Biochemist: The surface this nanobody covers is a patch of strands and adjoining loops on an EfeO-type cupredoxin-like domain-containing protein from Actinomycetes.

The target sequence is: MTLRMSQPMAAALLAAGALAALTGCAEKSQSGDSKSGAIAVEATDDACKLSRTSAKAGPIAFKVSNQGSKITEFYLYGPDRKVVSEVEGIGPGTSRTMSVKVSEPGAYATACKPGMVGDGIRGKFTVTAKQHG

The starting nanobody is: QVQLVESGGGLVQPGGSLRLSCAASGFTISSYAMTWVRQAPGKGPEWIATIYKDGDTNYADSTKGRFTISRDNAKNTLYLQMTSLKPEDTALYYCARRSRGTIDEESGAYRGPGTQVTVSS

This is the structural model for those sequences.
């Protein structure tokens, strides 16, 4: 990973006066299959809100935004109750994307762990079978 | 047994530099996200920086651009390079690693005793 790992907080809004950009090139840039993108996780010191609580098996991404005052972390636990993936060290006012490939459908669990201690703020997360056909 | 031992702190003038080290034993440092945290007198813990398993990094706004987290996997050692130090950087600095387990196990953290950084003219 390089030092140019994106400026995650730079919201550069350039009001370029070029009106010729209406040629509609959006179709190529929107041809990705994950247009809704990562599941948003809004973490606070007291809450762990996911934008969706289910996903199909395969690649899954969680964008964890720490809106609290404590350092936090985010976990995905499998049906066997073991850690499938985690991101740690998410400071107040920052975010981190957790990308994971999940092959087995089933009942999973999520947790935000503000303060990096304890059982965390848990939620159910359902992984359904891949669309096949 | 997991151990973390910090070193490299000391007294430094404003504008100075220090490199903190966190020697790890009992685990492979590149297999975990590793974090630097500081605690100033009378304040709660403050997250400084994280280096993730894949080598990606993230920094607190208060120290971004001045501090650099890194690791040397051959030495199993985490570093914090500190530059342009200010009096408000005075704190006990420690490294931390999360304890991993199943959902049934209570979570915790491994951390060292810390190394004191004092920035004073």
């Amino acid at each position: 990973m390089t030092l140019r790992m994106s400026q995650p907080m730079a919201a550069a809004l350039l009001a370029a006066g070029a009106l010729a950009a209406l040629t509609g090139c959006a179709e190529k840039s929107q041809s990705g299959d994950s247009k809704s993108g990562a599941i948003a996780v809004e973490a606070t010191d007291d809450a762990c809100k996911l934008s969706r609580t289910s996903a199909k098996a395969g690649p899954i991404a969680f964008k964890v935004s720490n809106q609290g005052s404590k350092i936090t972390e985010f976990y995905l636990y499998g049906p066997d109750r073991k850690v499938v993936s985690e991101v740690e060290g998410i400071g107040p006012g920052t975010s981190r994307t957790m990308s994971v490939k999940v092959s087995e459908p089933g009942a999973y669990a999520t947790a935000c762990k503000p303060g990096m201690v304890g059982d965390g703020i848990r939620g159910k997360f359902t992984v359904t079978a891949k669309q096949h056909g | 047994q997991v151990q973390l031992v910090e070193s490299g702190g000391g007294l430094v003038q404003p504008g100075g530099s220090l490199r903190l080290s966190c020697a790890a034993s009992g685990f492979t440092i590149s297999s975990y996200a590793m974090t630097w945290v500081r605690q100033a007198p009378g304040k709660g813990p403050e997250w400084i920086a994280t280096i993730y398993k894949d080598g990606d990094t993230n920094y607190a706004d208060s120290t971004k651009g001045r501090f650099t987290i890194s690791r040397d996997n051959a030495k199993n050692t985490l570093y914090l390079q500190m530059t342009s130090l200010k009096p408000e950087d005075t704190a006990l600095y420690y490294c931390a690693r999360r304890s991993r387990g199943t959902i049934d196990e209570e979570s915790g953290a491994y951390r060292g005793p810390g190394t004191q950084v004092t920035v004073s003219s």

Numbering runs sequentially along each chain, not by an antibody scheme. How do we compare designs?

Structural biologist: Each step edits the best design so far, the parent, and is compared with it. Every structure and outcome here comes from calculation, and none from experiment.

Biochemist: Take p.Ala33Leu with p.Asp104Leu. The binder's Ala33, in CDR1, rests against target Glu88, and its Asp104, in CDR3, forms a salt bridge with target Arg81. What happens?

Structural biologist: The predicted effect is negative, so the parent stays. The variant has no reliable pose. Crowding at Glu88 or loss of the charge pair could be responsible.

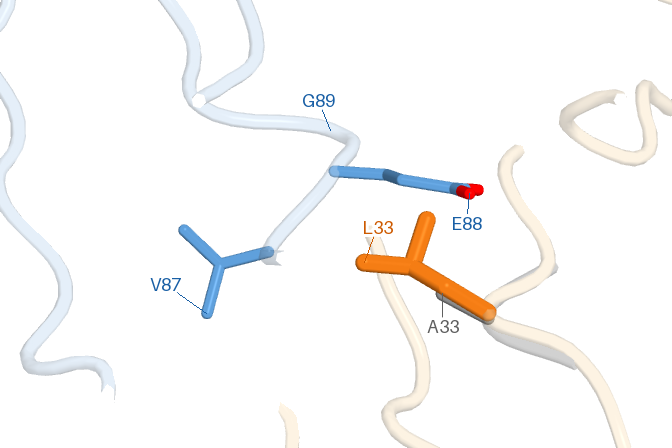
The p.Ala33Leu edit laid onto the parent's pose, with the old side chain gray, the new one orange, and target Val87, Glu88 and Gly89 blue. The close-ups each come from a single predicted structure, whose polar contacts are dashed; only those that persist from model to model count as bonds in the text.

Biochemist: What about p.Tyr52Gly? That CDR2 tyrosine lies against target Arg96.

Structural biologist: Predicted affinity is lower, and the binder cannot be placed with confidence. Glycine probably leaves Arg96 without an aromatic partner and may loosen the loop.

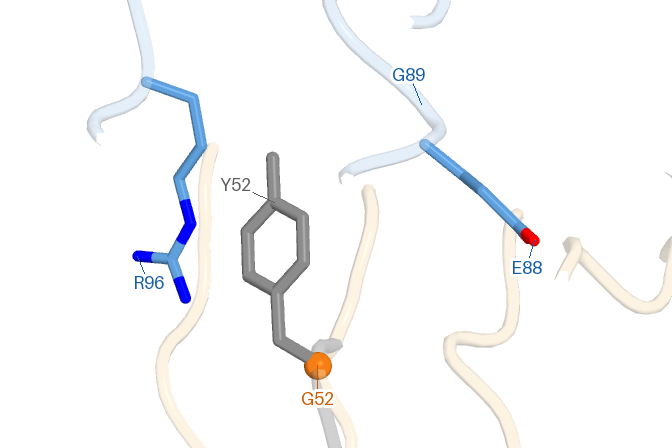
The p.Tyr52Gly edit on the parent's pose, with target Glu88, Gly89 and Arg96.

Biochemist: Suppose it becomes glutamate, p.Tyr52Glu, alongside p.Thr50Asn. The binder's Thr50, also in CDR2, touches target Gly89 and hydrogen-bonds to its backbone.

Structural biologist: The calculation disfavors the pair and gives no dependable pose. Glutamate could attract Arg96, but any such gain seems not to offset losing the ring, the threonine's fit, or both.

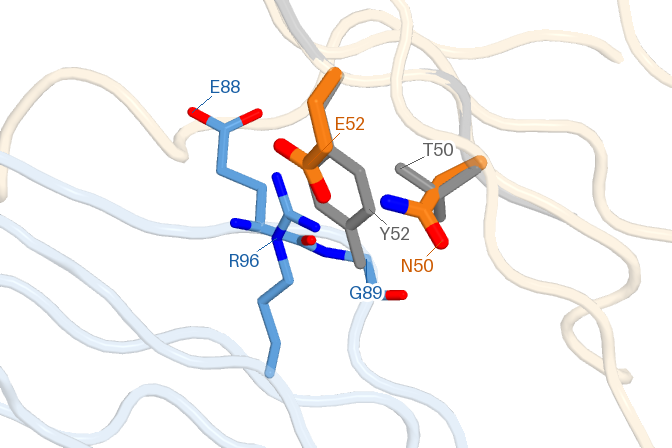
Edits p.Tyr52Glu and p.Thr50Asn on the parent's pose, with target Glu88, Gly89 and Arg96.

Biochemist: Asn58 in CDR2 only grazes target Thr94 and Ser95. How does p.Asn58Val fare?

Structural biologist: The modelled interface deteriorates. The pose is uncertain, and such light original contacts don't explain the loss.

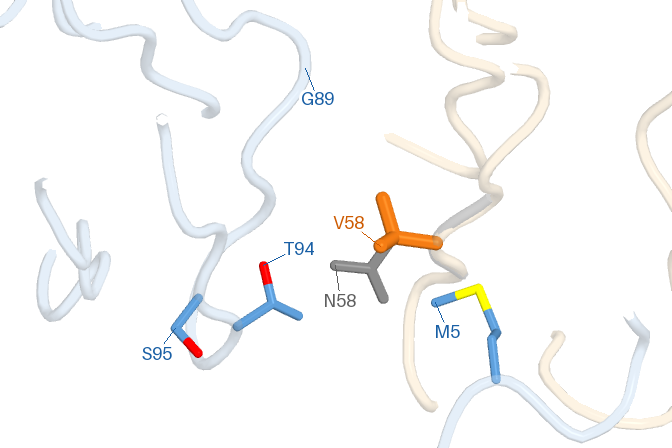
The p.Asn58Val edit on the parent's pose, with target Gly89, Thr94 and Ser95.

Biochemist: And p.Asp54Phe? This CDR2 aspartate makes a salt bridge with target Arg96.

Structural biologist: Predicted affinity is lower, with no trustworthy pose. Phenylalanine cannot supply the negative charge that Arg96 appears to favor here.

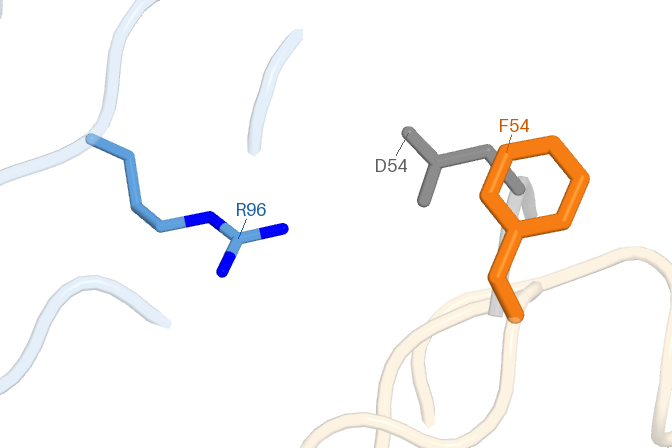
The p.Asp54Phe edit with target Arg96.

Biochemist: Back at the binder's Asn58, on the fringe of target Thr94 and Ser95, what does p.Asn58Gln do?

Structural biologist: The predicted effect is about neutral, so the starting design remains the parent. The longer glutamine touches Thr94 and hydrogen-bonds to it and to the Ser95 backbone, while binder Ala109 gains contact with target Met116. The new hydrogen bonds may merely repay the cost of displacing water.

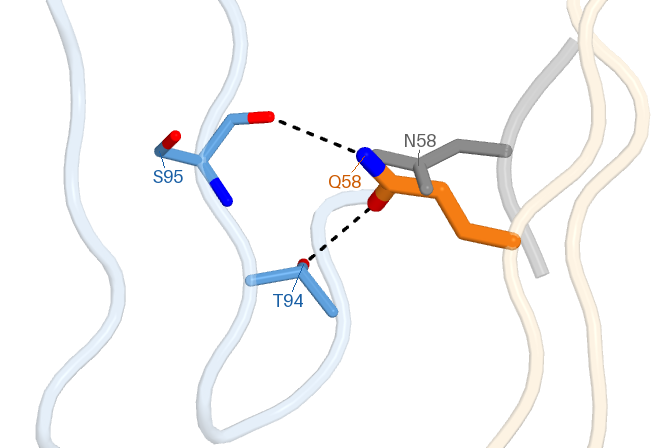
The p.Asn58Gln edit with target Thr94 and Ser95.

Biochemist: In CDR3, Arg98 lies against target Glu73 and Glu88, forms a salt bridge with Glu73, hydrogen-bonds to Tyr75 and sits near Lys113. What about p.Arg98Phe?

Structural biologist: The modelled interface improves greatly, and this becomes the parent. The ring nestles against target Ile71, Glu73, Glu88, Gly89 and Met116. Nearby, the backbone of binder Ser99 bonds to target Tyr75, and binder Arg100 gains packing against Glu86 and a salt bridge with Glu88. Despite its acids, the site offers nonpolar surface. Covering it, and removing a positive charge beside Lys113, probably outweighs losing arginine's polar contacts.

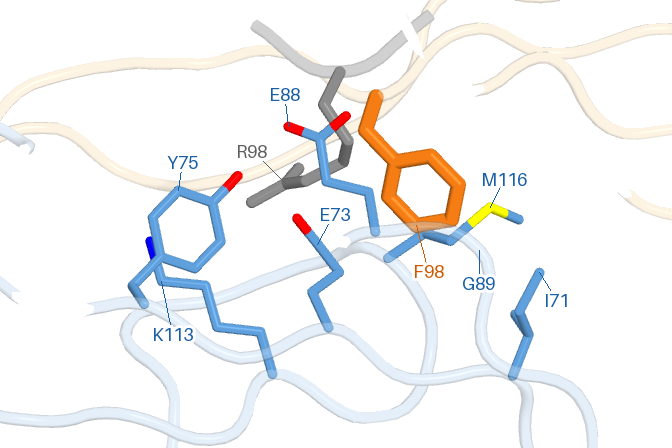
The p.Arg98Phe edit with target Ile71, Glu73, Tyr75, Glu88, Lys113 and Met116.

Biochemist: The next step combines p.Phe98Tyr, at that same site, with p.Thr50Val, where threonine bonds to the backbone of target Gly89.

Structural biologist: The calculation strongly disfavors it, and no pose is convincing. Valine lacks threonine's bonding hydroxyl, while tyrosine adds a hydroxyl to a closely packed ring. Either could hurt.

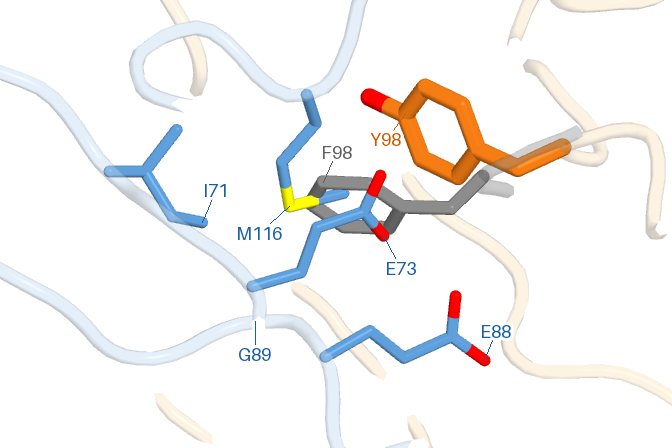
The p.Phe98Tyr edit with target Ile71, Glu73, Glu88, Gly89 and Met116.

Biochemist: What of p.Ile103Leu in CDR3? Isoleucine touches target Tyr77, Arg81 and Arg122, and its backbone hydrogen-bonds to those arginines.

Structural biologist: Predicted affinity is higher, and the edit is carried forward. Leucine keeps the same contacts, and binder Ser107 adds a hydrogen bond to the backbone of target Gly118. The different branching may let the loop settle more comfortably.

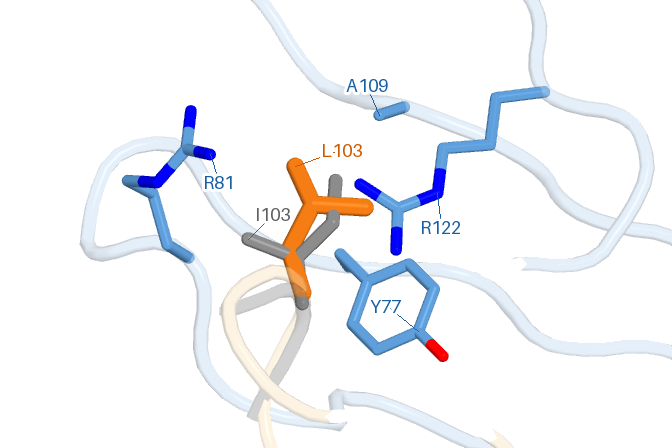
The p.Ile103Leu edit with target Tyr77, Arg81 and Arg122.

Biochemist: Now consider p.Asn58Leu with p.Phe98His. In this parent, Asn58 rests on target Thr94, and Phe98 keeps its contacts around target Ile71 and Met116.

Structural biologist: The predicted effect is strongly negative. Leu58 only skims the target. His98 hydrogen-bonds to Glu73 and still meets Glu88 and Met116, but leaves Ile71 and Gly89. Salt bridges from binder Lys53 to target Glu86 and from binder Arg100 to target Glu88 also disappear. A smaller, polar ring may fill the site poorly, though leucine could share the blame.

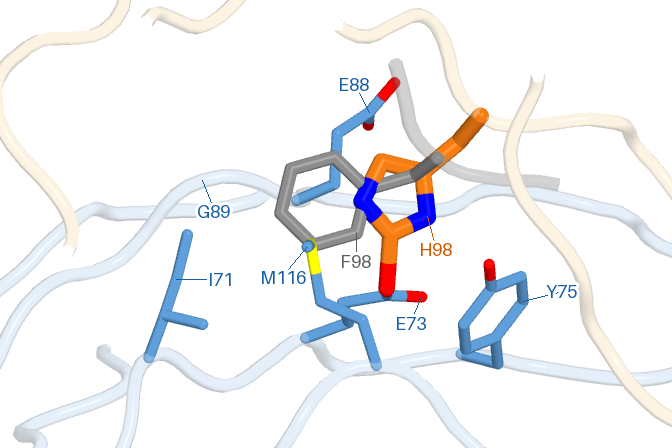
The p.Phe98His edit with target Ile71, Glu73, Glu88, Gly89 and Met116.

Biochemist: How about p.Asn58His with p.Glu105Trp? The asparagine contacts target Thr94, while Glu105, in CDR3, just brushes target Lys113 and Arg122.

Structural biologist: Predicted affinity is much lower. His58 still meets Thr94, and Trp105 scarcely reaches target Met116. The same Lys53 and Arg100 salt bridges go, as does binder Thr35's contact with target Ile71. The bulkier residues may shift the binder, but their effects can't be separated.

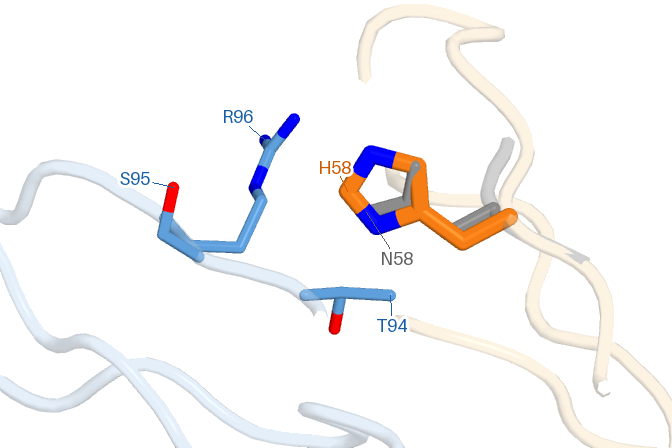
The p.Asn58His edit with target Thr94, Ser95 and Arg96.

Biochemist: And p.Asn58Asp with p.Gly101Ser? Again the asparagine starts on target Thr94, and Gly101, in CDR3, has only faint contact with target Tyr77 and Val83.

Structural biologist: The calculation favors this pair, and both edits enter the parent. Asp58 stays on Thr94. The backbones of binder Ser101 and Arg100 now hydrogen-bond to target Tyr77 and Tyr75, respectively, although binder Tyr52 and Ser107 lose packing against target Gly89 and Val117. Serine may steady the loop, and aspartate may suit the positive charge of target Arg96, but neither edit can be credited alone.

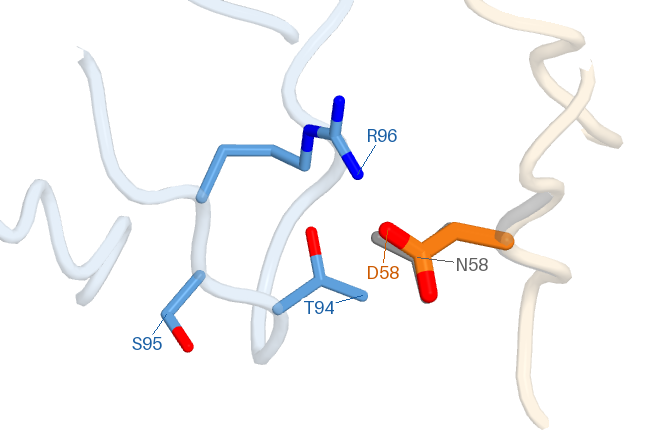
The p.Asn58Asp edit, with the old binder laid onto the new pose, beside target Thr94, Ser95 and Arg96.

Biochemist: What follows from p.Tyr32His with p.Glu105Ile? Tyr32, in CDR1, grazes target Glu88, and the binder's Glu105 now has no steady partner.

Structural biologist: The modelled interface deteriorates. His32 still grazes Glu88, and Ile105 hardly reaches target Lys113. CDR3 picks up contacts with target Thr72, Tyr75 and Tyr77, but binder Arg100 loses its links to Tyr75 and Glu88, and binder Lys53 its bridge to Glu86. The harm looks indirect and could come from either edit.

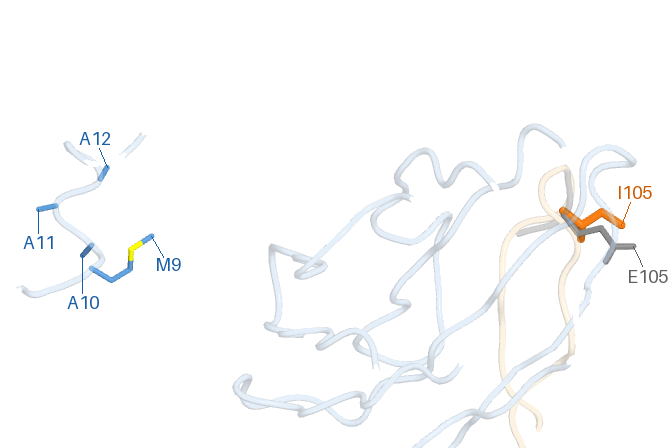
The p.Glu105Ile edit with target Met9, Ala10, Ala11 and Ala12.

Biochemist: What does p.Phe98Tyr do alone? The phenylalanine still sits against target Ile71, Glu73, Glu88, Gly89 and Met116.

Structural biologist: Its predicted effect is negative. Of those partners, tyrosine keeps only Met116. Binder Ser101 and Ser107 find hydrogen bonds to target Lys113 and Glu73, but the backbone bonds to target Tyr75 and Tyr77 vanish, along with Arg100's bridge to Glu88. The added hydroxyl probably keeps the ring from seating as phenylalanine does.

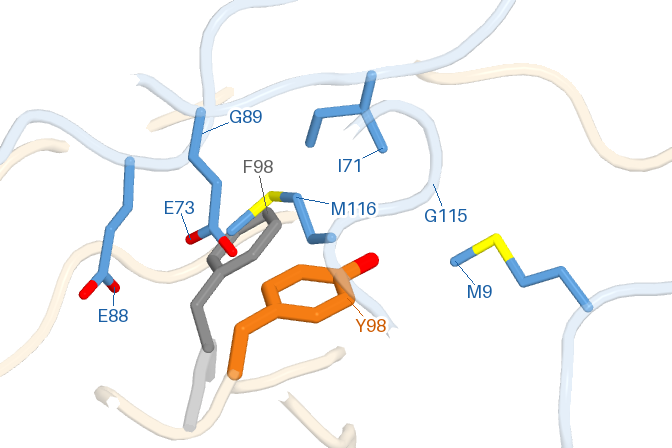
The p.Phe98Tyr edit with target Ile71, Glu73, Glu88, Gly89, Gly115 and Met116.

Biochemist: And p.Glu105Met, where the parent's glutamate has no lasting target contact?

Structural biologist: Predicted affinity is lower, so the parent stays. Methionine only brushes target Lys113, and binder Arg100 loses its backbone bond to target Tyr75. Glutamate may offer longer-range attraction to the target's basic residues, which would fit the tryptophan and isoleucine variants too, but the contacts don't settle it.

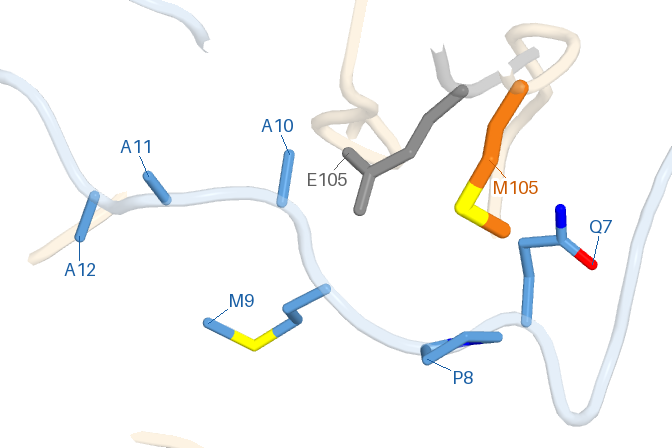
The p.Glu105Met edit with target residues Gln7 through Ala12.

Biochemist: Which design comes out best overall?

Structural biologist: The one carrying p.Asn58Asp, p.Arg98Phe, p.Gly101Ser and p.Ile103Leu. The calculation strongly favors it over the start and places it with confidence.

Its sequence is: QVQLVESGGGLVQPGGSLRLSCAASGFTISSYAMTWVRQAPGKGPEWIATIYKDGDTDYADSTKGRFTISRDNAKNTLYLQMTSLKPEDTALYYCARFSRSTLDEESGAYRGPGTQVTVSS

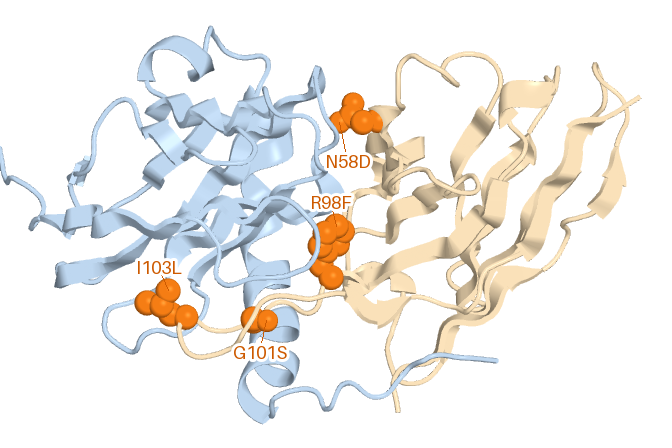
The whole final complex, with the target pale blue, the binder pale orange and side chains that differ from the start as orange spheres.

Biochemist: So what does this target want from a binder?

Structural biologist: Most clearly, the predictions favor a nonpolar aromatic ring at binder position 98, against target Ile71, Gly89, Met116 and the neighboring glutamates. Phenylalanine is preferred to arginine and tyrosine, and histidine appears only in a strongly disfavored pair. At binder position 103, they favor leucine against target Tyr77, Arg81 and Arg122.

Around these, the favored model matches charges: binder Asp54 and Asp56 with target Arg96, Asp104 with target Arg81, and Lys53 and Arg100 with target Glu86, Arg100 also reaching Glu88. It keeps framework Trp47 against target Ile71 and Thr94, the hydroxyls of Thr50 and Ser107 at target Gly89 and Lys113, and the Tyr52 ring on target Arg96. Binder Asp58 and Ser101 are favored as a pair.

The predictions argue against removing the binder's ring at 52 or its acid at 54, and against hydrophobic replacements at 58 or 105, even though those positions make little direct contact.